# Designing a minibinder for a moth glutathione S-transferase

The target is a glutathione S-transferase from the moth subfamily Plusiinae.

Target sequence: MTIDLYRSATSAPCATVQLVAAALDLELNLIDLNVTGGDHLKPEFLKINPQHTVPTIVDDGFSVWESRTIARYLANKYGKDSTLYPADVTLRALVDQRLDFDLGTLYTRFAQYIFPQLMGGKADEALGKKLEEAFGVLDAFLEGNTYAVGDHLTIADLSLVSTLSSIEAFGFSYKEYPILTKWYGLVKSSAPQCEELTGKMMSTIREILAARKAKQGS

The binder has 67 residues, arranged in three helices.

Starting binder sequence: SIEEIAEEQFENLFLIDMLFGVDLFDDEELIRKLIENYYGPDNEEKVDEVTDEIMYLLKKFKEEAKQ

Predicted complex (target, then binder):
Amino acid sequence: MTIDLYRSATSAPCATVQLVAAALDLELNLIDLNVTGGDHLKPEFLKINPQHTVPTIVDDGFSVWESRTIARYLANKYGKDSTLYPADVTLRALVDQRLDFDLGTLYTRFAQYIFPQLMGGKADEALGKKLEEAFGVLDAFLEGNTYAVGDHLTIADLSLVSTLSSIEAFGFSYKEYPILTKWYGLVKSSAPQCEELTGKMMSTIREILAARKAKQGS
Amino acid sequence: SIEEIAEEQFENLFLIDMLFGVDLFDDEELIRKLIENYYGPDNEEKVDEVTDEIMYLLKKFKEEAKQ
């Protein structure tokens, strides 16, 4: 029995869900929503998710959205013997903290920096510096750890690597953050299907950005 | 023209939704702030006109998507 995932190919939150499923050896039925055609606003999707966002899953009639909630749900339901979302209170708190950092600091600062530029506005250096500060915080909490939390891959790694892959596709580099760089390479090489899934997302993002740049240049 | 700018910005909102998996169509306040950033200060009338046209286009798009 497969789980339906409504997604966009370029969405880092959607890639997170795909990585979690791959780590759990779960099959996903990928349902690509044509956002420009309004698929996410059609009645049949609104019945599933009234917020009309991706990622959204349907697992045997149970629907839920928000990528980091989906990650927790899948790990809890399908990964009871897995270290992806540890039951130990202290370890789980750190995983949750990294997930909240990913959403509330890393992804949010990236969006705040990029969205105005995608609308044709100028780059804001102060917002760019706040994003770089988030890289520094990530680099700092990785010190002394093999993965985002301790010595085992967790859903925190999968969420962070998806966000960082999207950021890299927009032209950012992590070379000035040596612990982050080492961790990023480790997760890409060790998490199931990570290089393939994030690479495909990044390639698609880069193609879209290149096409947009060519139109603006002409 | 106000209509041409609104159509371009409407298309840019779809680009953001596609790239990030977010839905900005229900967040008029965020859309308005993005248009304010586009024009810069002292452009309240243009910001209002463009934002209103974007919201009109969104309403029409939502109605068509439901059919």

The target site has a largely nonpolar face formed by Tyr107, Phe110, Ile114, Phe115, Leu118, Met119 and Phe170, with Ile208 and Arg212 nearby. A more mixed face includes Ser8, Thr10, the stretch from Leu33 to Leu41, and the loop bearing His52 and Val54.

All structures and binding effects here are computed, not measured. Each variant is compared with the baseline, the best design up to that point. Mutated residues belong to the binder, and the residues they touch belong to the target.

## 1. Binder positions 13 and 35

Leu13 changes to Val and Ile35 to His. Leu13, in the first helix, packs against target Met119, which Ile35 in the second helix only grazes.

The modelled interface deteriorates sharply, and the starting design remains the baseline. Both new residues hardly reach Met119, and a new salt bridge from binder Glu11 to target Lys215 does not compensate. Valine may be too short, although the polar histidine could also contribute.

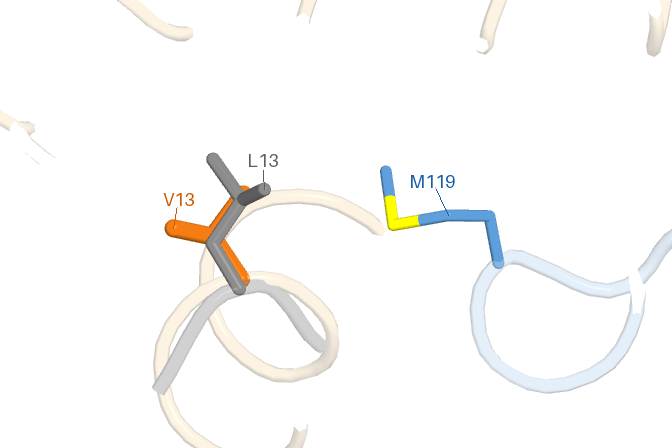
Leu13 to Val is shown beside target Met119, with the old side chain gray, the new one orange and the target blue. Only one of the repeated predictions is pictured each time, with dashes for its possible hydrogen bonds; some don't hold up in repeat predictions, and the text doesn't count them.

## 2. Binder positions 14 and 21

The mutations are Phe14 to Thr and Gly21 to Ser. Phe14 rests on target Thr36, while Gly21, in the loop after the first helix, brushes Ser11 and Val54.

Binding is predicted to be greatly impaired, so neither is kept. With no reliable placement of the binder, the cause is uncertain. Threonine favors helices less than phenylalanine, and serine may crowd a position suited to glycine.

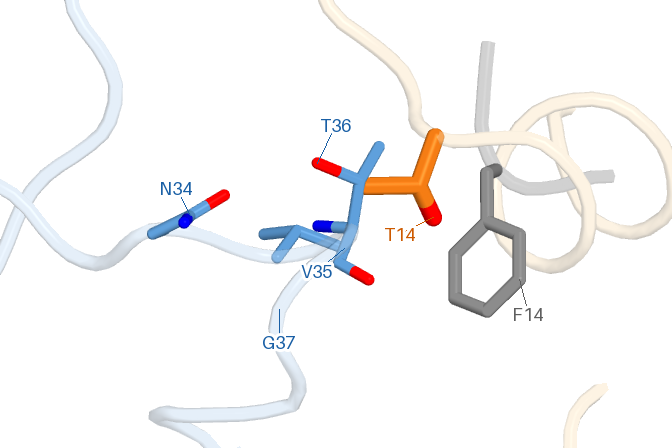
Phe14 to Thr is overlaid on the baseline pose near target Asn34, Val35, Thr36 and Gly37.

## 3. Binder positions 14 and 66

Here Phe14 changes to Leu and Lys66 to Gln. Phe14 contacts target Thr36, and Lys66, at the end of the third helix, skims Leu41 and Pro43.

The modelled interface improves, and both mutations enter the baseline. Leu14 touches Thr36 only lightly, while Gln66 packs against Pro43. Binder Asp17 gains a hydrogen bond to target His40, and binder Met18 meets Thr36. The smaller leucine may let its neighbors settle closer, but either mutation could be responsible.

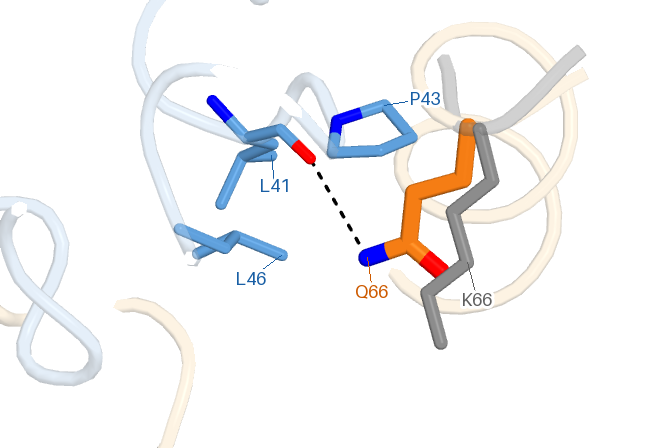
Lys66 to Gln is shown with target Leu41, Pro43 and Leu46.

## 4. Binder positions 11, 16, 20 and 61

This variant combines Glu11 to Tyr, Ile16 to Trp, Phe20 to His and Phe61 to Leu. Glu11 grazes target Lys215, and Ile16 lies against Phe115, Leu118 and Met119. Phe20 nestles among Tyr107, Phe110, Ile114, Phe115 and Phe170, while Phe61 covers Thr36 to Gly38 and Leu41.

The combination is predicted to impair binding severely and is discarded. The binder shifts: His20 retains only Tyr107, Trp16 meets Ala111 and Phe115, Tyr11 reaches Val35, and Leu61 keeps just the glycines. Polar histidine probably suits the aromatic pocket poorly, and bulky tryptophan may help displace the helix.

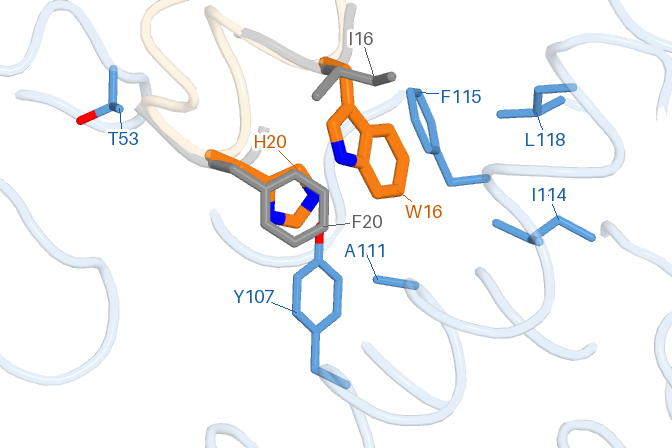
Phe20 to His and Ile16 to Trp appear near target Tyr107, Ala111 and Phe115, with the old binder overlaid on the new pose.

## 5. Binder positions 22 and 26

Two loop residues change, Val22 to Met and Asp26 to Gln. Val22 lightly touches target Tyr107 and Phe115, and Asp26 hydrogen-bonds to His52.

The modelled interface deteriorates, leaving the baseline in place. Met22 packs against Phe115, but Gln26 gives up the His52 bond and only brushes Gln51. Binder Asp17 also loses target Val35 and His40, so the cost may come from a wider rearrangement.

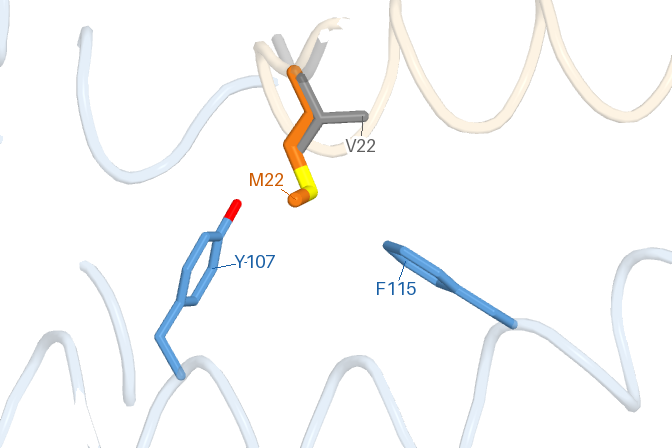
Val22 to Met is shown beside target Tyr107 and Phe115.

## 6. Binder positions 9, 13, 20 and 23

The changes are Gln9 to Asn, Leu13 to Met, Phe20 to Arg and Asp23 to Ile. Gln9 and Leu13 contact target Met119, Gln9 also bonding to its backbone. Phe20 occupies the aromatic pocket, and Asp23 hydrogen-bonds to His52.

A large loss of binding is predicted, and the variant is dropped. No dependable pose emerges. Arginine would put a charge in a nonpolar pocket and isoleucine cannot make the aspartate's hydrogen bond, though their effects cannot be separated.

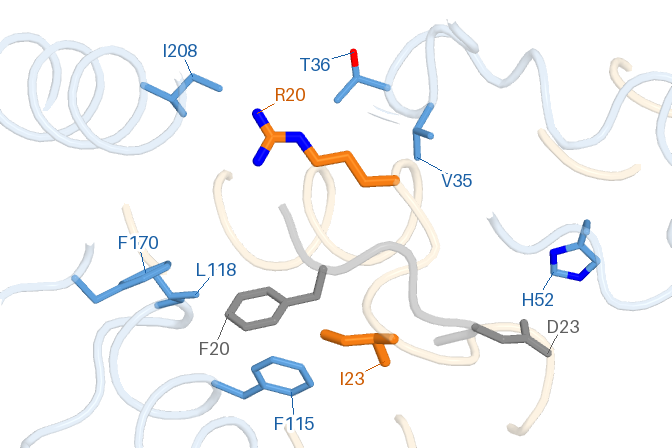
Phe20 to Arg and Asp23 to Ile are overlaid on the baseline pose near target His52, Phe115 and Phe170.

## 7. Binder positions 12 and 66

Asn12 changes to Ile and Gln66 to Phe. Asn12 packs against target Leu118 and Met119 and hydrogen-bonds to Arg212, while Gln66 rests on Pro43.

The pair is predicted to impair binding and is not retained. Ile12 touches the same residues without the hydrogen bond, and Phe66 adds Leu46. The extra nonpolar contact apparently does not replace a polar partner for the arginine.

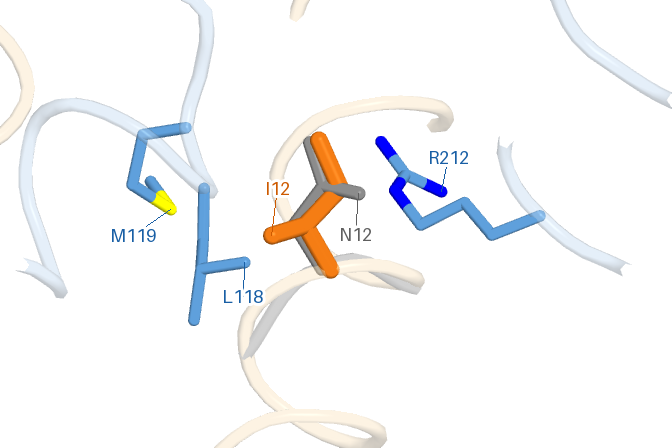
Asn12 to Ile is shown with target Leu118, Met119 and Arg212.

## 8. Binder positions 14, 21, 25 and 66

This variant carries Leu14 to Asn, Gly21 to Phe, Phe25 to Thr and Gln66 to Phe. Leu14 grazes target Thr36, and Gly21 lies near Ser11, Thr53 and Val54. Phe25 has no persistent contact, and Gln66 touches Pro43.

The modelled interface deteriorates greatly, and the baseline stands. The binder cannot be placed reliably. A ring may not fit at position 21, but, as in variant 2, position 14 turns polar at the same time.

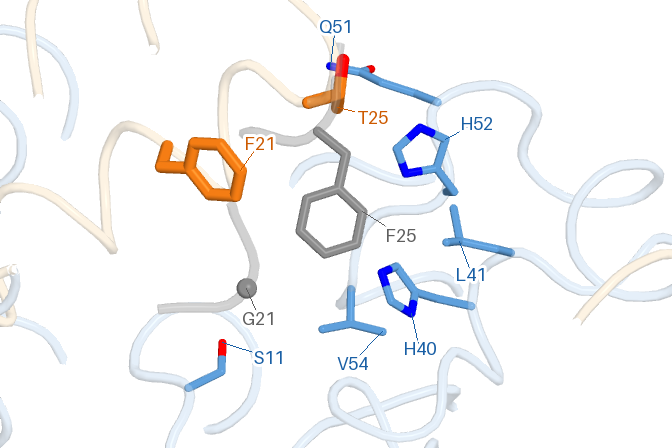
Gly21 to Phe and Phe25 to Thr are overlaid on the baseline pose near target Ser11, His40, His52 and Val54.

## 9. Binder positions 25 and 61

The mutations are Phe25 to Trp and Phe61 to Thr. Phe25 has no regular partner, whereas Phe61, in the third helix, spans target Thr36, Gly37, Gly38 and Leu41.

Predicted binding is impaired, so both are set aside. Trp25 hydrogen-bonds to His40 and packs against it, Leu41 and His52, but Thr61 loses touch with the target. Glycines leave backbone exposed, and a broad ring probably covers it better than a short polar side chain.

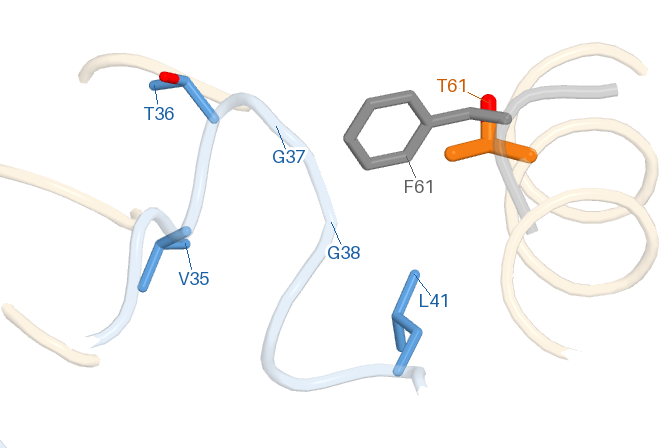
Phe61 to Thr is shown with target Val35 to Gly38 and Leu41.

## 10. Binder positions 14 and 24

Leu14 changes to Tyr and Leu24 to Phe. Leu14 brushes target Thr36, and Leu24, in the loop, packs against Phe115.

With these rings the modelled interface deteriorates, and the baseline is unchanged. Tyr14 packs against Thr36, but Phe24 makes no lasting contact, and binder Asp17 loses its bond to target His40. That bond is also absent with the original Phe14, suggesting that a ring here disturbs its neighbors.

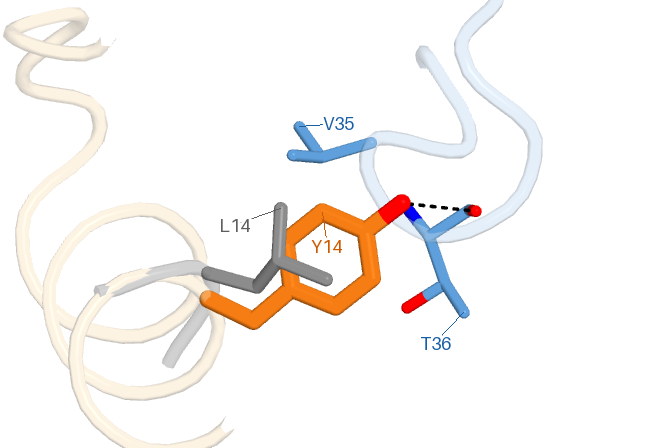
Leu14 to Tyr is shown beside target Val35 and Thr36.

## 11. Binder positions 15 and 62

This variant pairs Leu15 to Asn with Lys62 to Met. Leu15 lies against target Arg212, and Lys62 just reaches Leu41.

The changes are predicted to impair binding and are not carried forward. Met62 packs against Leu41, but Asn15 falls out of contact. Leucine likely suits the hydrocarbon stem of the arginine and also supports the helix better.

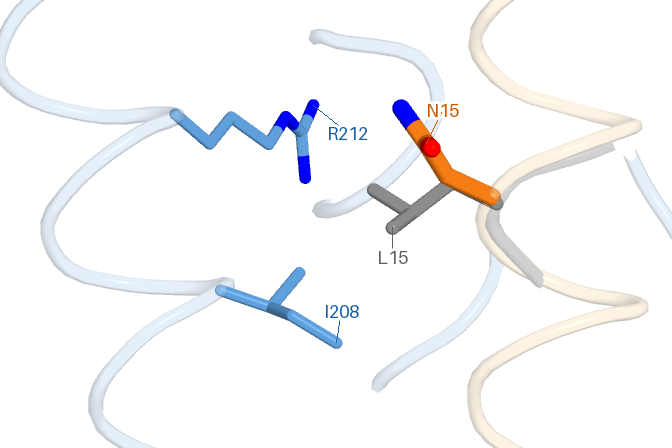
Leu15 to Asn is shown near target Ile208 and Arg212.

## 12. Binder positions 12, 20, 22 and 62

The mutations are Asn12 to Val, Phe20 to Gln, Val22 to Phe and Lys62 to Trp. Asn12 bonds to target Arg212, and Phe20 fills the aromatic pocket. Val22 grazes Tyr107 and Phe115, and Lys62 grazes Leu41.

A steep deterioration of the modelled interface rules out this set. Phe22 reaches Ser8, Leu33, Val35, His40 and Val54, and Trp62 covers Leu41 and Leu46. However, Gln20 keeps only Phe115 and Val12 loses the Arg212 bond. New packing elsewhere seems unable to offset the vacated pocket.

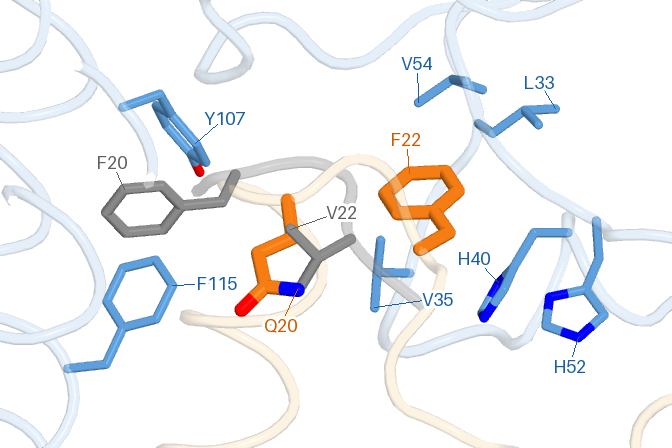
Phe20 to Gln and Val22 to Phe are shown among target Val35, His40, Val54, Tyr107 and Phe115.

## 13. Binder positions 16, 20, 25 and 65

This variant introduces Ile16 to Gln, Phe20 to His, Phe25 to Arg and Ala65 to Val. Ile16 and Phe20 cover the nonpolar face around target Phe115. Phe25 lacks a stable contact, and Ala65 touches Gly38.

Binding is predicted to suffer heavily, and nothing is kept. The model finds no convincing pose. Polar groups at positions 16 and 20 would shed water without gaining good partners, a plausible cause.

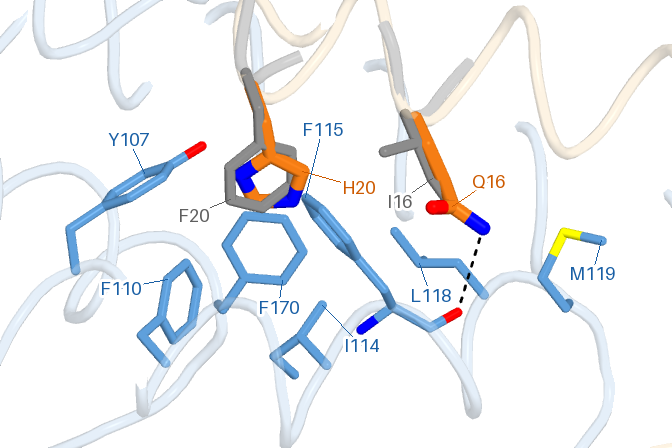
Phe20 to His and Ile16 to Gln are shown with target Tyr107, Phe110, Phe115, Leu118 and Met119.

## 14. Binder positions 12 and 17

Asn12 changes to Leu and Asp17 to Val. Asn12 hydrogen-bonds to target Arg212, while Asp17 bonds to His40 and packs against Val35.

The modelled interface deteriorates, and the baseline holds. Leu12 touches Met119 and Arg212, and Val17 keeps Val35, but both hydrogen bonds disappear. Together with variants 7 and 12, this suggests that position 12 benefits from a polar group.

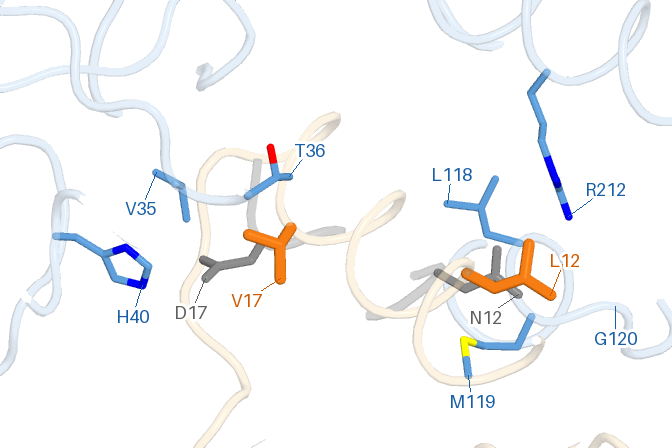
Asn12 to Leu and Asp17 to Val are shown with target Val35, His40, Met119 and Arg212.

## 15. Binder positions 17, 18, 32 and 37

The changes are Asp17 to Ser, Met18 to Gln, Arg32 to Tyr and Asn37 to Ala. Asp17 contacts target Val35 and His40. Met18 packs against Thr36 and Ile208, its backbone bonding to Ser8 and Thr10. In the second helix, Arg32 has no regular contact, and Asn37 skims Pro116 and Gly121.

This combination is predicted to improve binding and becomes the baseline. Gln18 keeps the backbone bonds and adds hydrogen bonds to Ser8 and the backbone of Leu33, Val35 and Thr36. Ser17 and Ala37 touch the target only lightly, and Tyr32 stays clear. Binder Asp23 now bonds to target His40, and binder Gly21 forms a backbone bond with target Val54. An amide can satisfy exposed backbone groups far better than methionine, making Gln18 a likely contributor, though it is not tested alone.

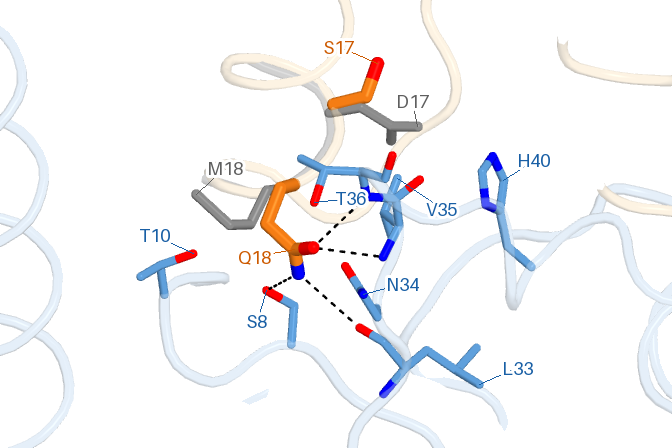
Met18 to Gln and Asp17 to Ser are shown with target Ser8, Thr10, Leu33 to Thr36 and His40.

## 16. Binder positions 9, 24, 26 and 49

This variant has Gln9 to Met, Leu24 to Val, Asp26 to Ala and Glu49 to Lys. Gln9 bonds to the backbone of target Met119, Leu24 touches Phe115, and Asp26 bonds to His52. Glu49 has no consistent contact.

Predicted binding is essentially unchanged, so the baseline stays. Met9 still packs against Met119, Val24 and Ala26 barely reach their partners, and Lys49 remains clear. Binder Asp23 loses its bond to target His40, while binder Leu30 gains contact with target Phe115. The hydrogen bonds from positions 9 and 26 appear dispensable in this setting.

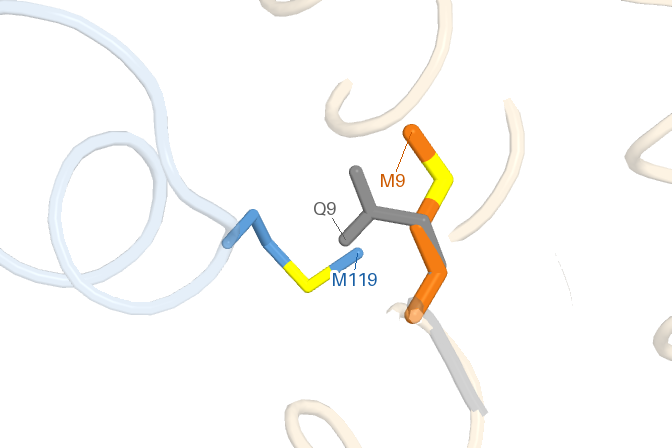
Gln9 to Met is shown beside target Met119.

## 17. Binder positions 38 and 53

Tyr38 changes to Gly and Glu53 to Val. Tyr38, in the second helix, rests on target Gly120, whereas Glu53 has no steady partner.

Together they are predicted to impair binding, and neither is adopted. Gly38 only grazes Gly121, and Val53 stays out of contact. Binder Gln18 and Gly21 lose their bonds to target Leu33 and Val54, respectively. Glycine removes a packing ring and may loosen the helix, which could explain these distant losses.

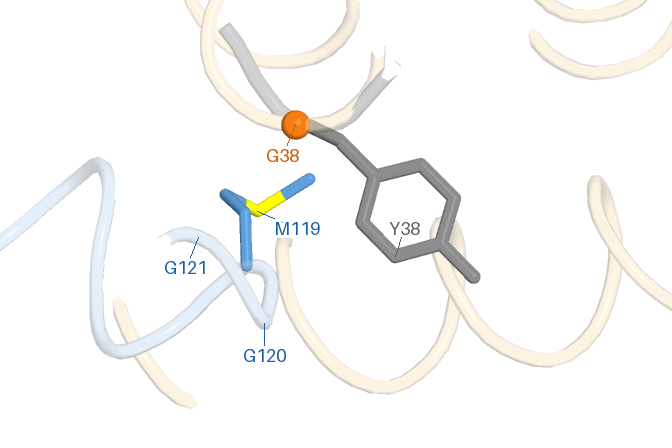
Tyr38 to Gly is shown with target Met119, Gly120 and Gly121.

## 18. Binder positions 9, 18, 23 and 38

The mutations are Gln9 to Ser, Gln18 to Ile, Asp23 to Tyr and Tyr38 to Thr. Gln9 contacts target Met119, and Gln18 bonds to Ser8, Thr10, Leu33, Val35 and Thr36. Asp23 bonds to His40 and His52, and Tyr38 touches Gly120.

The modelled interface deteriorates, so the baseline is retained. Ile18 keeps just a backbone bond to Thr10 and packing against Val35. Tyr23 rests on His52 without hydrogen bonding, Ser9 hardly reaches Met119, and Thr38 contacts Met119 and Gly120. The lost polar network is the likeliest cause.

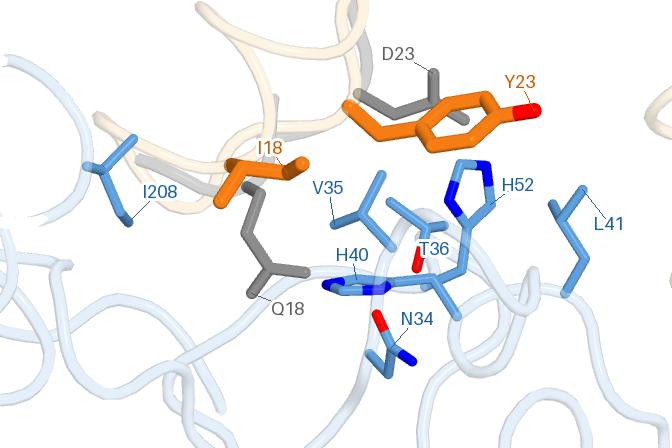
Gln18 to Ile and Asp23 to Tyr are shown with target Val35, Thr36, His40 and His52.

## The final design

Variant 15 is the best overall, with a confidently modelled interface and predicted binding far better than at the start. It carries Phe14 to Leu and Lys66 to Gln from variant 3, plus Asp17 to Ser, Met18 to Gln, Arg32 to Tyr and Asn37 to Ala.

Final binder sequence: SIEEIAEEQFENLLLISQLFGVDLFDDEELIYKLIEAYYGPDNEEKVDEVTDEIMYLLKKFKEEAQQ

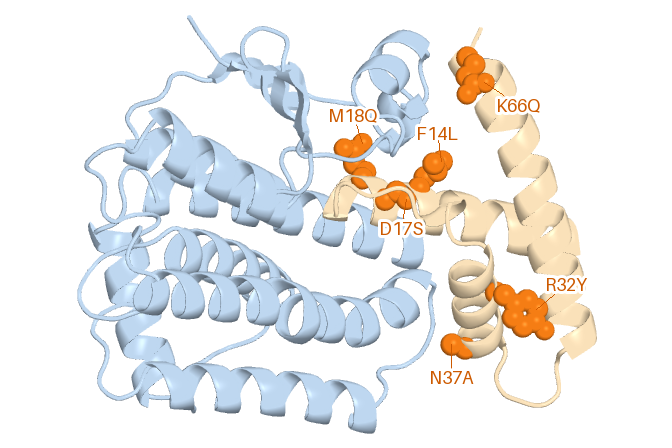
The final complex has the target in pale blue, the binder in pale orange and the side chains that differ from the start as orange spheres.

## What this target wants from a binder

Because every variant combines mutations, preferences at single positions are inferences. On the nonpolar face, the predictions favor phenylalanine at binder position 20, supported by Leu13, Ile16 and Leu34 around target Phe115 and Met119. Target Arg212 appears best served by binder Leu15 along its stem and Asn12 as a hydrogen-bond partner.

On the mixed face, the predictions favor an amide at binder position 18 for the target's exposed backbone, glycine at 21 beside target Val54, and aspartate at 23 for target His40 and His52. They also favor leucine at binder position 14, and rings at 38 and 61 over the target's glycines.

The predictions disfavor polar or charged residues at binder position 20, side chains at 21, and purely nonpolar replacements at 12, 18 and 23. Extra peripheral packing repeatedly fails to make up for losses at the central positions in the modelled interface.